Target, a carboxymuconolactone decarboxylase-like domain-containing protein: MTDESTVPAPALRISLREHAPEFYRPLLDAARAAAAGLADPLLAELVNLRASQINGCAYCLDSHASGARAHGEREHRLDTLAAWRETPYFTARERAALALTESVTLVAGTRVPDGVFAEAAKHFPEAELAHLIGLISMINALNRVGVASRLTPAPKG

Starting design, a 65-residue minibinder: SEKEKRNKKIQKIIDKLKDIEFDAQLYLEKHAFKPDADKKGVKAANDLIEELHEEIAKLQKIMRQ

Predicted structure:
Amino acid sequence: MTDESTVPAPALRISLREHAPEFYRPLLDAARAAAAGLADPLLAELVNLRASQINGCAYCLDSHASGARAHGEREHRLDTLAAWRETPYFTARERAALALTESVTLVAGTRVPDGVFAEAAKHFPEAELAHLIGLISMINALNRVGVASRLTPAPKG
Amino acid sequence: SEKEKRNKKIQKIIDKLKDIEFDAQLYLEKHAFKPDADKKGVKAANDLIEELHEEIAKLQKIMRQ
Repeated sequence: MTDESTVPAPALRISLREHAPEFYRPLLDAARAAAAGLADPLLAELVNLRASQINGCAYCLDSHASGARAHGEREHRLDTLAAWRETPYFTARERAALALTESVTLVAGTRVPDGVFAEAAKHFPEAELAHLIGLISMINALNRVGVASRLTPAPKG
Repeated sequence: SEKEKRNKKIQKIIDKLKDIEFDAQLYLEKHAFKPDADKKGVKAANDLIEELHEEIAKLQKIMRQ
């Protein structure tokens, strides 16, 4: 017997939008400000996606893949992002940002090595680098909210 | 400058679009996972969010010009 229906995702535990909007709205705004200050919306979505892959936030993956496509991201780059080191699809600037994203996301184990930071500093002027660090920090916070509360992308129909 | 004045106005529009997205996402959280969910309403909210992402991206592109 073959059951071709999908299995429902676990139910939402708690809605921060409903119960803590005065916290959640500014958190979303901070993430948007960091992305805007980076001034590279495709790169911002790569950062968001890579962190979300590592942290396993399905809601964030769905949302930021939509944002990447809205900015014209190519499917082969999205499809291979989790293994970006093994592809020729990303620029040196993008690779530096992705390395920093991974290191900051895994900060408890990595402590962001000097070499990773130095490589990012080669490609990002100080203001952009500050916004990059802010963006990585904010997507990680949003990933934690999403995973802890079991925020799930809605059925697409 | 003229660009700065334009961009402030565009940013206010973007902020309003993000508020609409916030409410659409809340609707989905409350309604999309029920066994008797209104499939047309859920699809409309999903489509709206997708359209908002696209329009925000267009406005952001203008701000960079």

The site combined helical surface with the target's C-terminal loop. The binder's first helix lay against target Arg17, Tyr24, Arg25, Leu28 and Arg32, a patch both basic and hydrophobic. Its second helix ran past target Ser66, Ala70 and His71, and its connecting loop met the target's loop from Thr152 to Pro155. All structures and binding effects here were computed, and none was tested experimentally.

## Step 1: Positions 26 and 53

Carrying Leu26Asp/His53Lys, the design was predicted to bind more strongly than the start. On the second helix, His53 had hydrogen-bonded to target Ser66; the longer lysine lay against that serine and bonded to target Ser63. On the first helix, Asp26 kept leucine's contact with target Arg17, where a negative charge may be welcome, but left target Glu18. Either substitution could have supplied the gain, and both were carried forward.

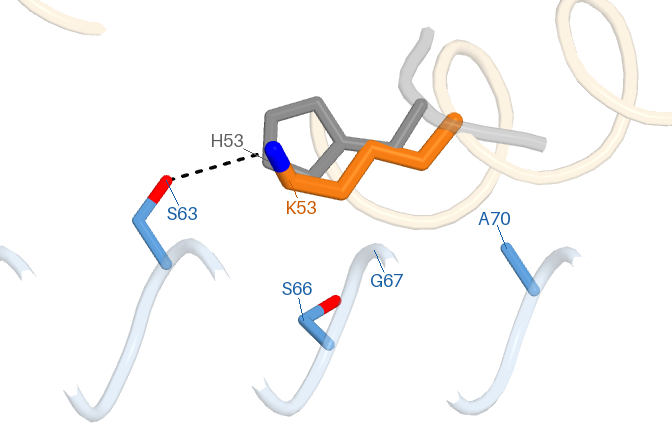
His53Lys near target Ser63, Ser66, Gly67 and Ala70, with the old side chain gray, the new one orange and target residues blue. Each close-up shows one of several predicted models, with close polar atoms joined by dashes; the text counts only contacts that most of the models share.

## Step 2: Position 29

With Glu29Leu, predicted affinity fell below that of the best design so far. The first-helix glutamate had made a hydrogen bond to target Ser15 and a salt bridge to target Arg17. Leucine touched target Leu12 and Leu151 but could replace neither polar interaction, which probably outweighed the bonds gained elsewhere. Glu29 stayed.

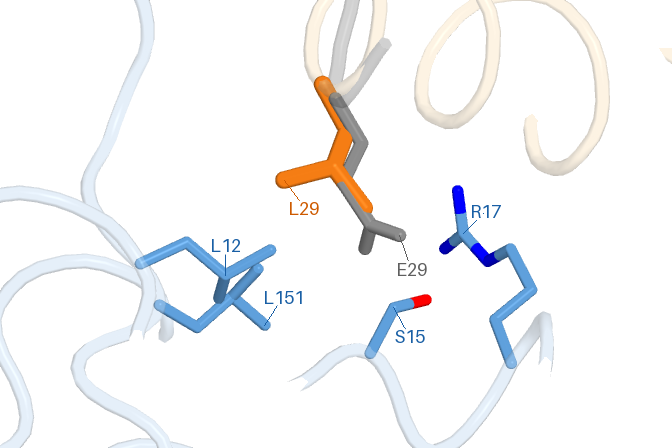
Glu29Leu with target Leu12, Ser15, Arg17 and Leu151.

## Step 3: Positions 22, 46 and 50

Given Phe22Glu/Asn46Gln/Glu50His, the variant was expected to fall far short of the best design so far. It could not be placed reliably on the target, so its contacts were unknown, and it was dropped. Previously, Phe22 had rested on target Arg17, Arg25 and Leu28, Asn46 had bonded to the backbone of target Pro155, and Glu50 had grazed target Ser66. Losing the aromatic ring was a plausible cause, though not an isolated one.

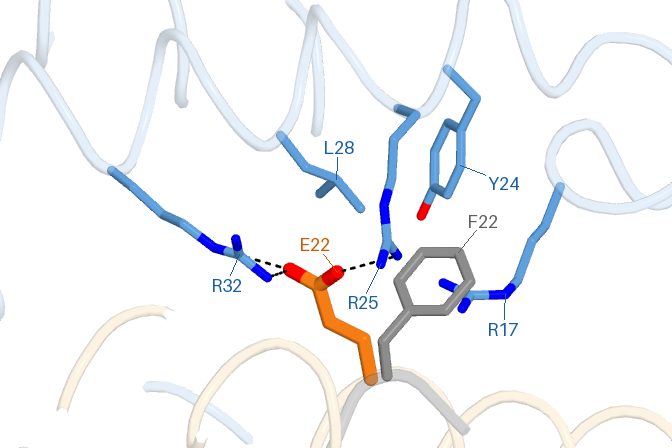
Phe22Glu with target Arg17, Tyr24, Arg25, Leu28 and Arg32.

## Step 4: Positions 32 and 33

For Ala32Met/Phe33Val, the computed call was far worse binding. Again, no trustworthy bound arrangement emerged. In the binder's loop, Phe33 had covered target Thr152, Ala154 and Pro155, while Ala32 had only brushed the latter two. Valine may have been too short to replace the ring, or methionine too bulky beside it. Neither was kept.

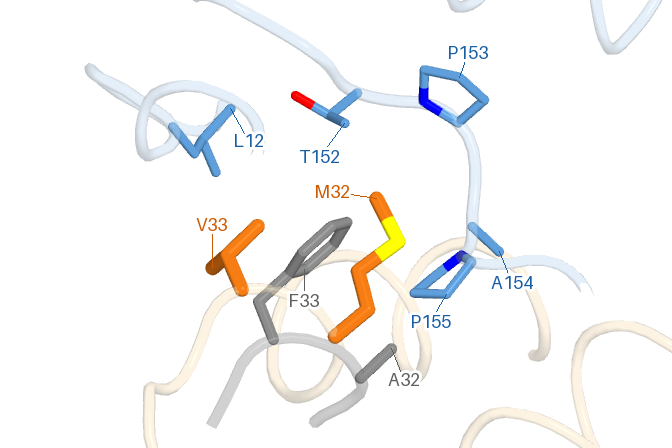
Ala32Met/Phe33Val with target Leu12 and Thr152 through Pro155.

## Step 5: Positions 22, 33 and 43

When Phe22Trp/Phe33Tyr/Lys43Arg was introduced, the verdict for modeled binding was improvement. Trp22 gave up a backbone hydrogen bond to target Arg17 but kept phenylalanine's packing and extended it to target Pro21 and Tyr24. Tyr33 stayed against the target's loop and added hydrogen bonds to its backbone at Thr152 and Ala154. Arg43 skimmed target Lys156 and Gly157, where lysine had made no lasting contact. Broader coverage by the indole was an attractive explanation, but the substitutions came together and all were retained.

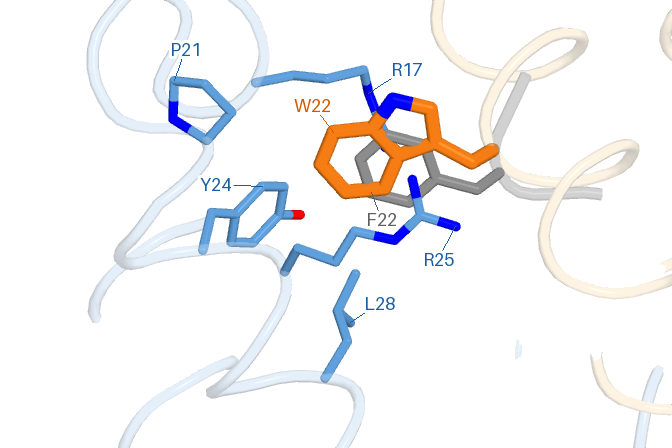
Phe22Trp with target Arg17, Pro21, Tyr24, Arg25 and Leu28.

## Step 6: Position 46

In the models, Asn46Leu appeared to compromise binding. The second-helix asparagine had hydrogen-bonded to the backbone of target Pro155, whereas leucine simply leaned on target Lys156. This suggested that the loop's backbone was better served by a polar partner, and Asn46 remained.

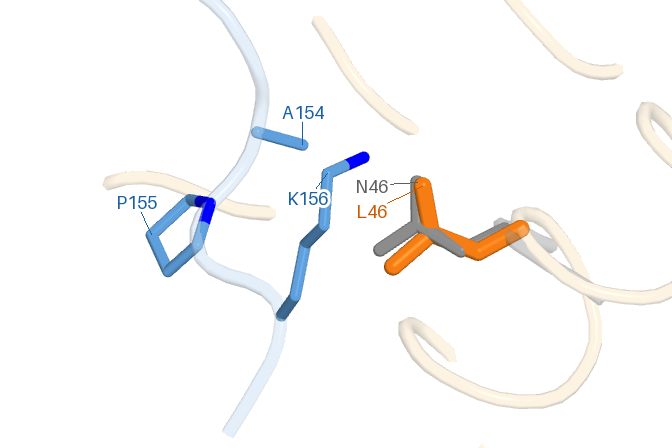
Asn46Leu with target Ala154, Pro155 and Lys156.

## Step 7: Position 18

Carrying Lys18Tyr, the binder was predicted to be stronger than the best design so far. The first-helix lysine had pressed against target Arg32, bringing positive charges together. Tyrosine preserved the contact with a neutral ring, a good partner for arginine's flat guanidinium group. Relief of repulsion probably contributed, and the gain came despite a lost hydrogen bond between binder Glu50 and target Ser66. Tyr18 was adopted.

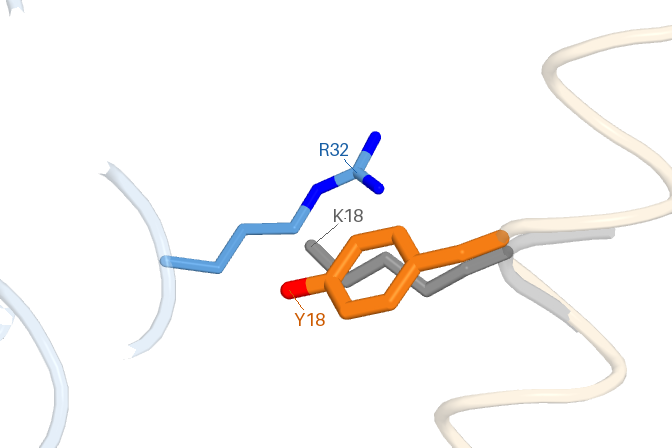
Lys18Tyr beside target Arg32.

## Step 8: Positions 54 and 64

With Glu54Arg/Arg64Met, predicted affinity stayed about where it was. Along the second helix, Arg54 made less contact with target Ala70 than glutamate had, and Met64 settled on target Ala39 in place of Pro41. No hydrogen bond or salt bridge was at stake, which may explain the tolerance. The pair was not carried forward.

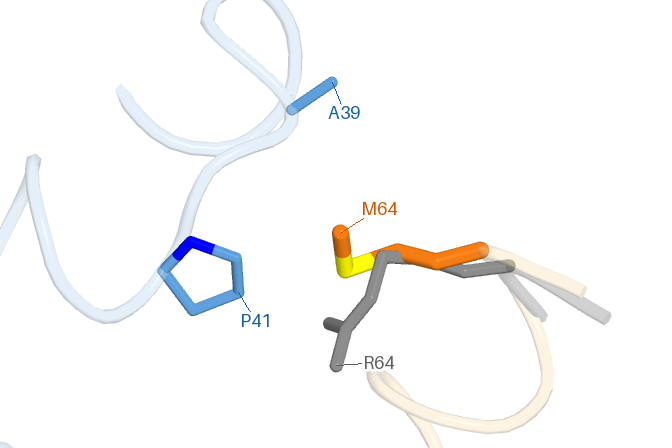
Arg64Met with target Ala39 and Pro41.

## Step 9: Positions 22, 54 and 63

Given Trp22Asp/Glu54Lys/Met63Lys, the variant was expected to bind less well than the best design so far. Asp22 formed salt bridges with target Arg25 and Arg32 but surrendered tryptophan's contacts with target Arg17, Pro21, Tyr24 and Leu28. Lys54 loosened the contact with target Ala70, and binder position 63 had no consistent partner before or after. The likeliest reading was that charge pairing could not repay the lost packing. The variant was set aside.

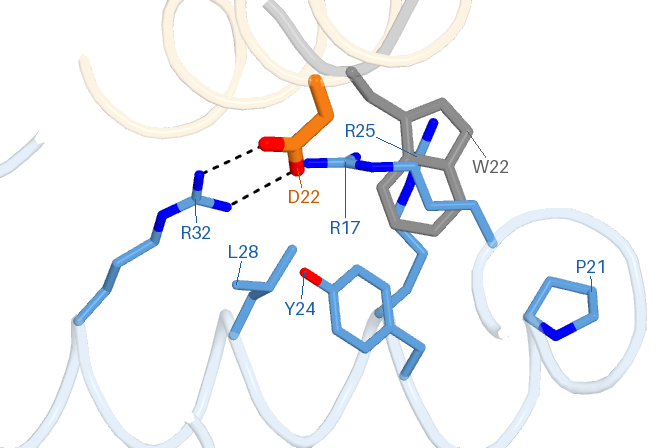
Trp22Asp with target Arg17, Pro21, Tyr24, Arg25, Leu28 and Arg32.

## Step 10: Positions 18, 25 and 33

For Tyr18Trp/Gln25His/Tyr33Asn, the computed call was weaker binding. Trp18 still lay on target Arg32, and His25 kept glutamine's hydrogen bond to target Tyr59 while losing touch with target Arg17. The larger structural change was in the loop, where Asn33 scarcely reached the target, forfeiting tyrosine's bond to the target Thr152 backbone and its packing on Ala154 and Pro155. That was the leading suspect, and none of the substitutions was kept.

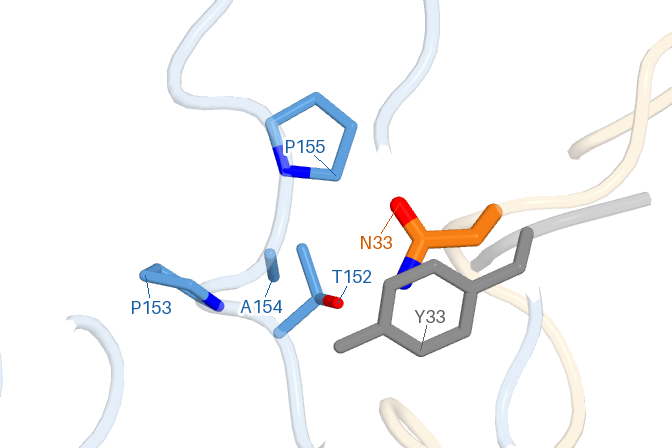
Tyr33Asn with target Thr152, Pro153, Ala154 and Pro155.

## Step 11: Positions 22 and 33

When Trp22Phe/Tyr33His was introduced, the verdict for modeled binding was essentially no change. Phe22 held tryptophan's footprint except for target Pro21. His33 rested on target Thr152, without tyrosine's backbone bond or wider packing. Smaller rings apparently sufficed, although the thinner contacts did not explain why, and this cautioned against crediting tryptophan alone for step 5. Trp22 and Tyr33 stayed.

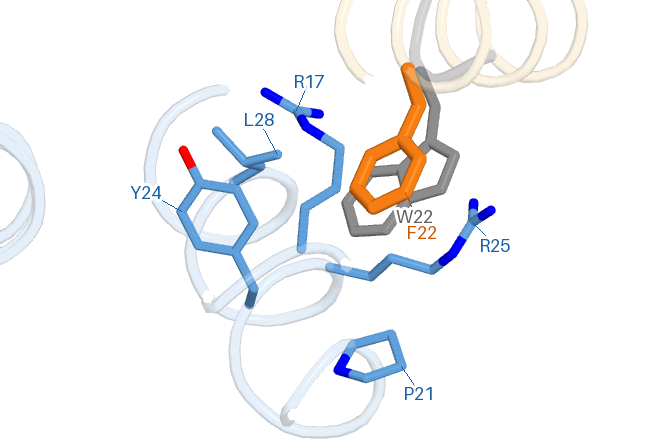
Trp22Phe with target Arg17, Pro21, Tyr24, Arg25 and Leu28.

## Step 12: Positions 18 and 32

According to the prediction, Tyr18Glu/Ala32Gln weakened binding. Glu18 kept the contact with target Arg32 and added a salt bridge, while Gln32 reached beyond alanine to bond with the backbone of target Thr152. However, binder Tyr33 came off target Ala154 and Pro155, and binder Asn46 lost its bond to the target Pro155 backbone. The larger loop residue may have displaced its neighbors, though removing the ring at binder position 18 could also have mattered. Both were discarded.

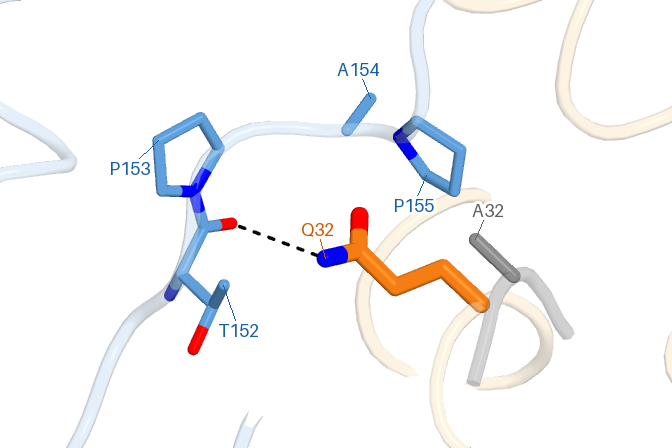
Ala32Gln with target Thr152, Pro153, Ala154 and Pro155.

## Step 13: Positions 25 and 33

Carrying Gln25Asn/Tyr33Phe, the design was predicted to bind more tightly than the best design so far. On the first helix, the shorter Asn25 still hydrogen-bonded to target Tyr59 but no longer touched target Arg17. Phe33 exchanged tyrosine's backbone bond for packing along target Thr152, Pro153, Ala154 and Pro155. Ring fit therefore seemed more important than the hydroxyl, although asparagine's share could not be separated. Both were carried forward.

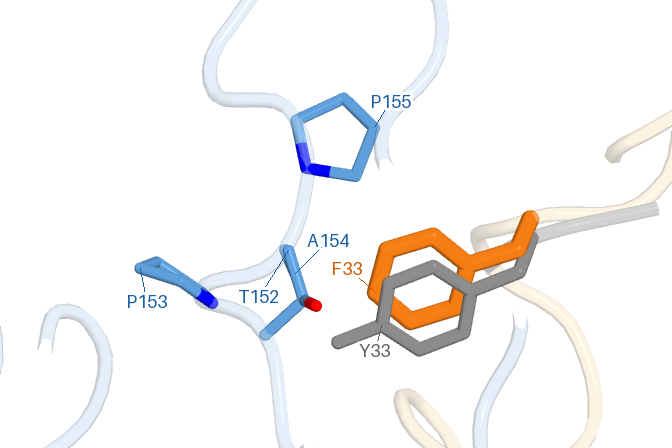
Tyr33Phe with target Thr152, Pro153, Ala154 and Pro155.

## Step 14: Positions 22, 33 and 60

With Trp22Asp/Phe33Asn/Gln60Glu, predicted affinity decreased. Asp22 paired with target Arg32 but lost most of tryptophan's packing and sat near the like charge of target Asp29. Asn33 made only glancing contact with the loop that phenylalanine had covered. On the second helix, Glu60 preserved a hydrogen bond to target His71 and added contact with target Pro41. Removing the rings probably drove the decline, and the variant was dropped.

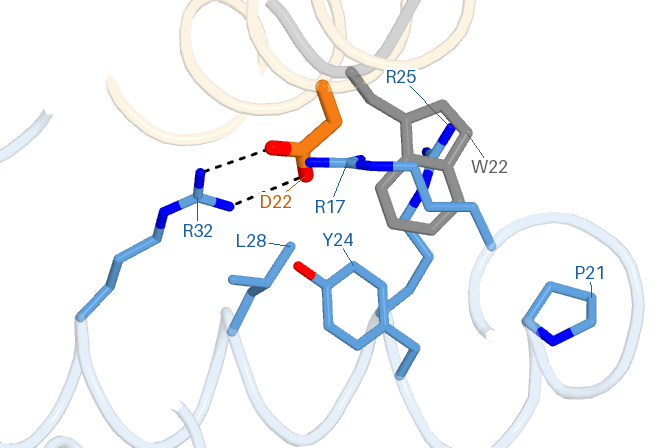
Trp22Asp beside target Arg17, Pro21, Tyr24, Arg25, Leu28 and Arg32.

## Step 15: Positions 22, 33 and 54

Given Trp22Phe/Phe33His/Glu54Lys, the variant was expected to bind about as well as the best design so far. Phe22 lost target Pro21 but gained a backbone hydrogen bond to target Arg17. His33 retained only Thr152 of the target's loop, and Lys54 touched target Ala70 as glutamate had. As in step 11, alternative rings seemed acceptable despite narrower packing. Nothing was carried forward.

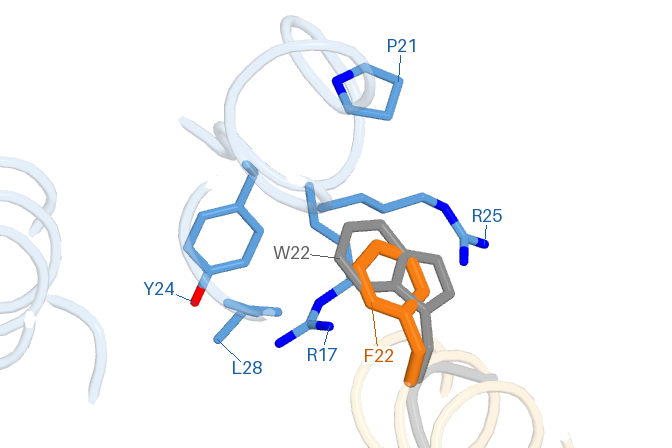
Trp22Phe beside target Arg17, Pro21, Tyr24, Arg25 and Leu28.

## Step 16: Positions 19 and 32

For Asp19Lys/Ala32Arg, the computed call was poorer binding. On the first helix, Lys19 lost aspartate's salt bridge to target Arg25 and found no stable replacement. The binder's new Arg32 hydrogen-bonded to target Thr152 and Pro153 and lay on target Ala154. Meanwhile, binder Leu28 and Phe33 both lost that alanine, and Phe33 also left target Thr152. The broken salt bridge, crowding in the loop, or both could have been responsible, and neither substitution was kept.

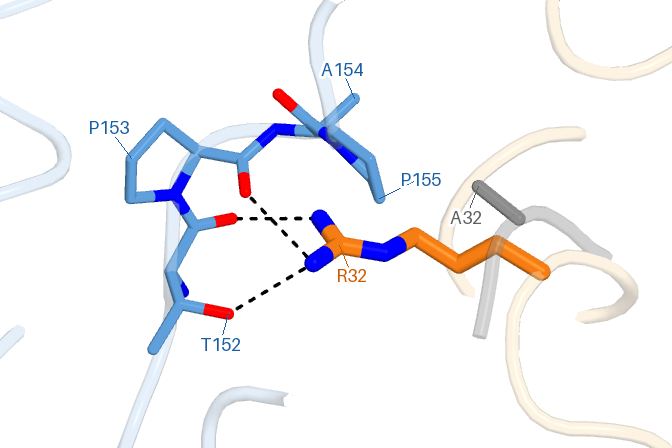
Ala32Arg with target Thr152, Pro153, Ala154 and Pro155.

## The resulting design

The best design overall came from step 13 and was predicted to bind far better than the start. It carried Lys18Tyr/Phe22Trp/Gln25Asn/Leu26Asp/Lys43Arg/His53Lys, with position 33 back at its original phenylalanine.

Final sequence: SEKEKRNKKIQKIIDKLYDIEWDANDYLEKHAFKPDADKKGVRAANDLIEELKEEIAKLQKIMRQ

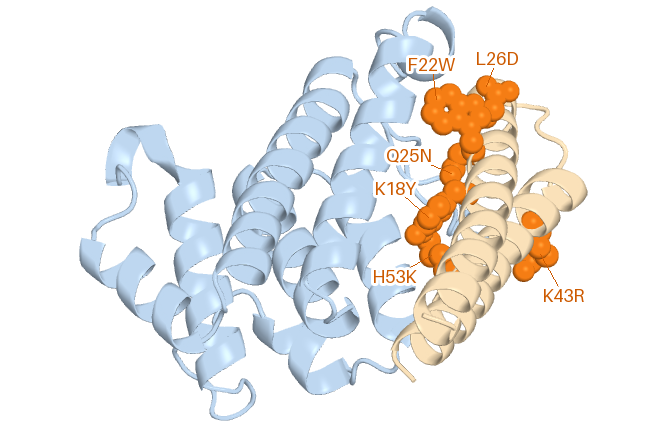
The whole final complex, with the target pale blue, the binder pale orange and side chains that differ from the start as orange spheres.

## What this target wants from a binder

The predictions favored aromatic rings at binder positions 22 and 33: tryptophan or phenylalanine against the target helix around Tyr24 and Leu28, and phenylalanine, tyrosine or histidine against the target's C-terminal loop. That evidence came from combined substitutions, but it was consistent. Single substitutions supported tyrosine over lysine at binder position 18, facing target Arg32. They also supported binder Glu29 for target Ser15 and Arg17, and binder Asn46 for the target Pro155 backbone.

Less directly, the models favored binder Asp19 opposite target Arg25, Asn25 opposite target Tyr59, Asp26 beside target Arg17, and Lys53 reaching target Ser63. Binder positions 54 and 64 looked permissive.

The predictions argued against acidic residues at binder position 22, valine or asparagine at 33, leucine at 29 or 46, and long side chains in place of Ala32. New salt bridges and hydrogen bonds did not rescue predicted binding in variants that removed or displaced the rings at 22 and 33.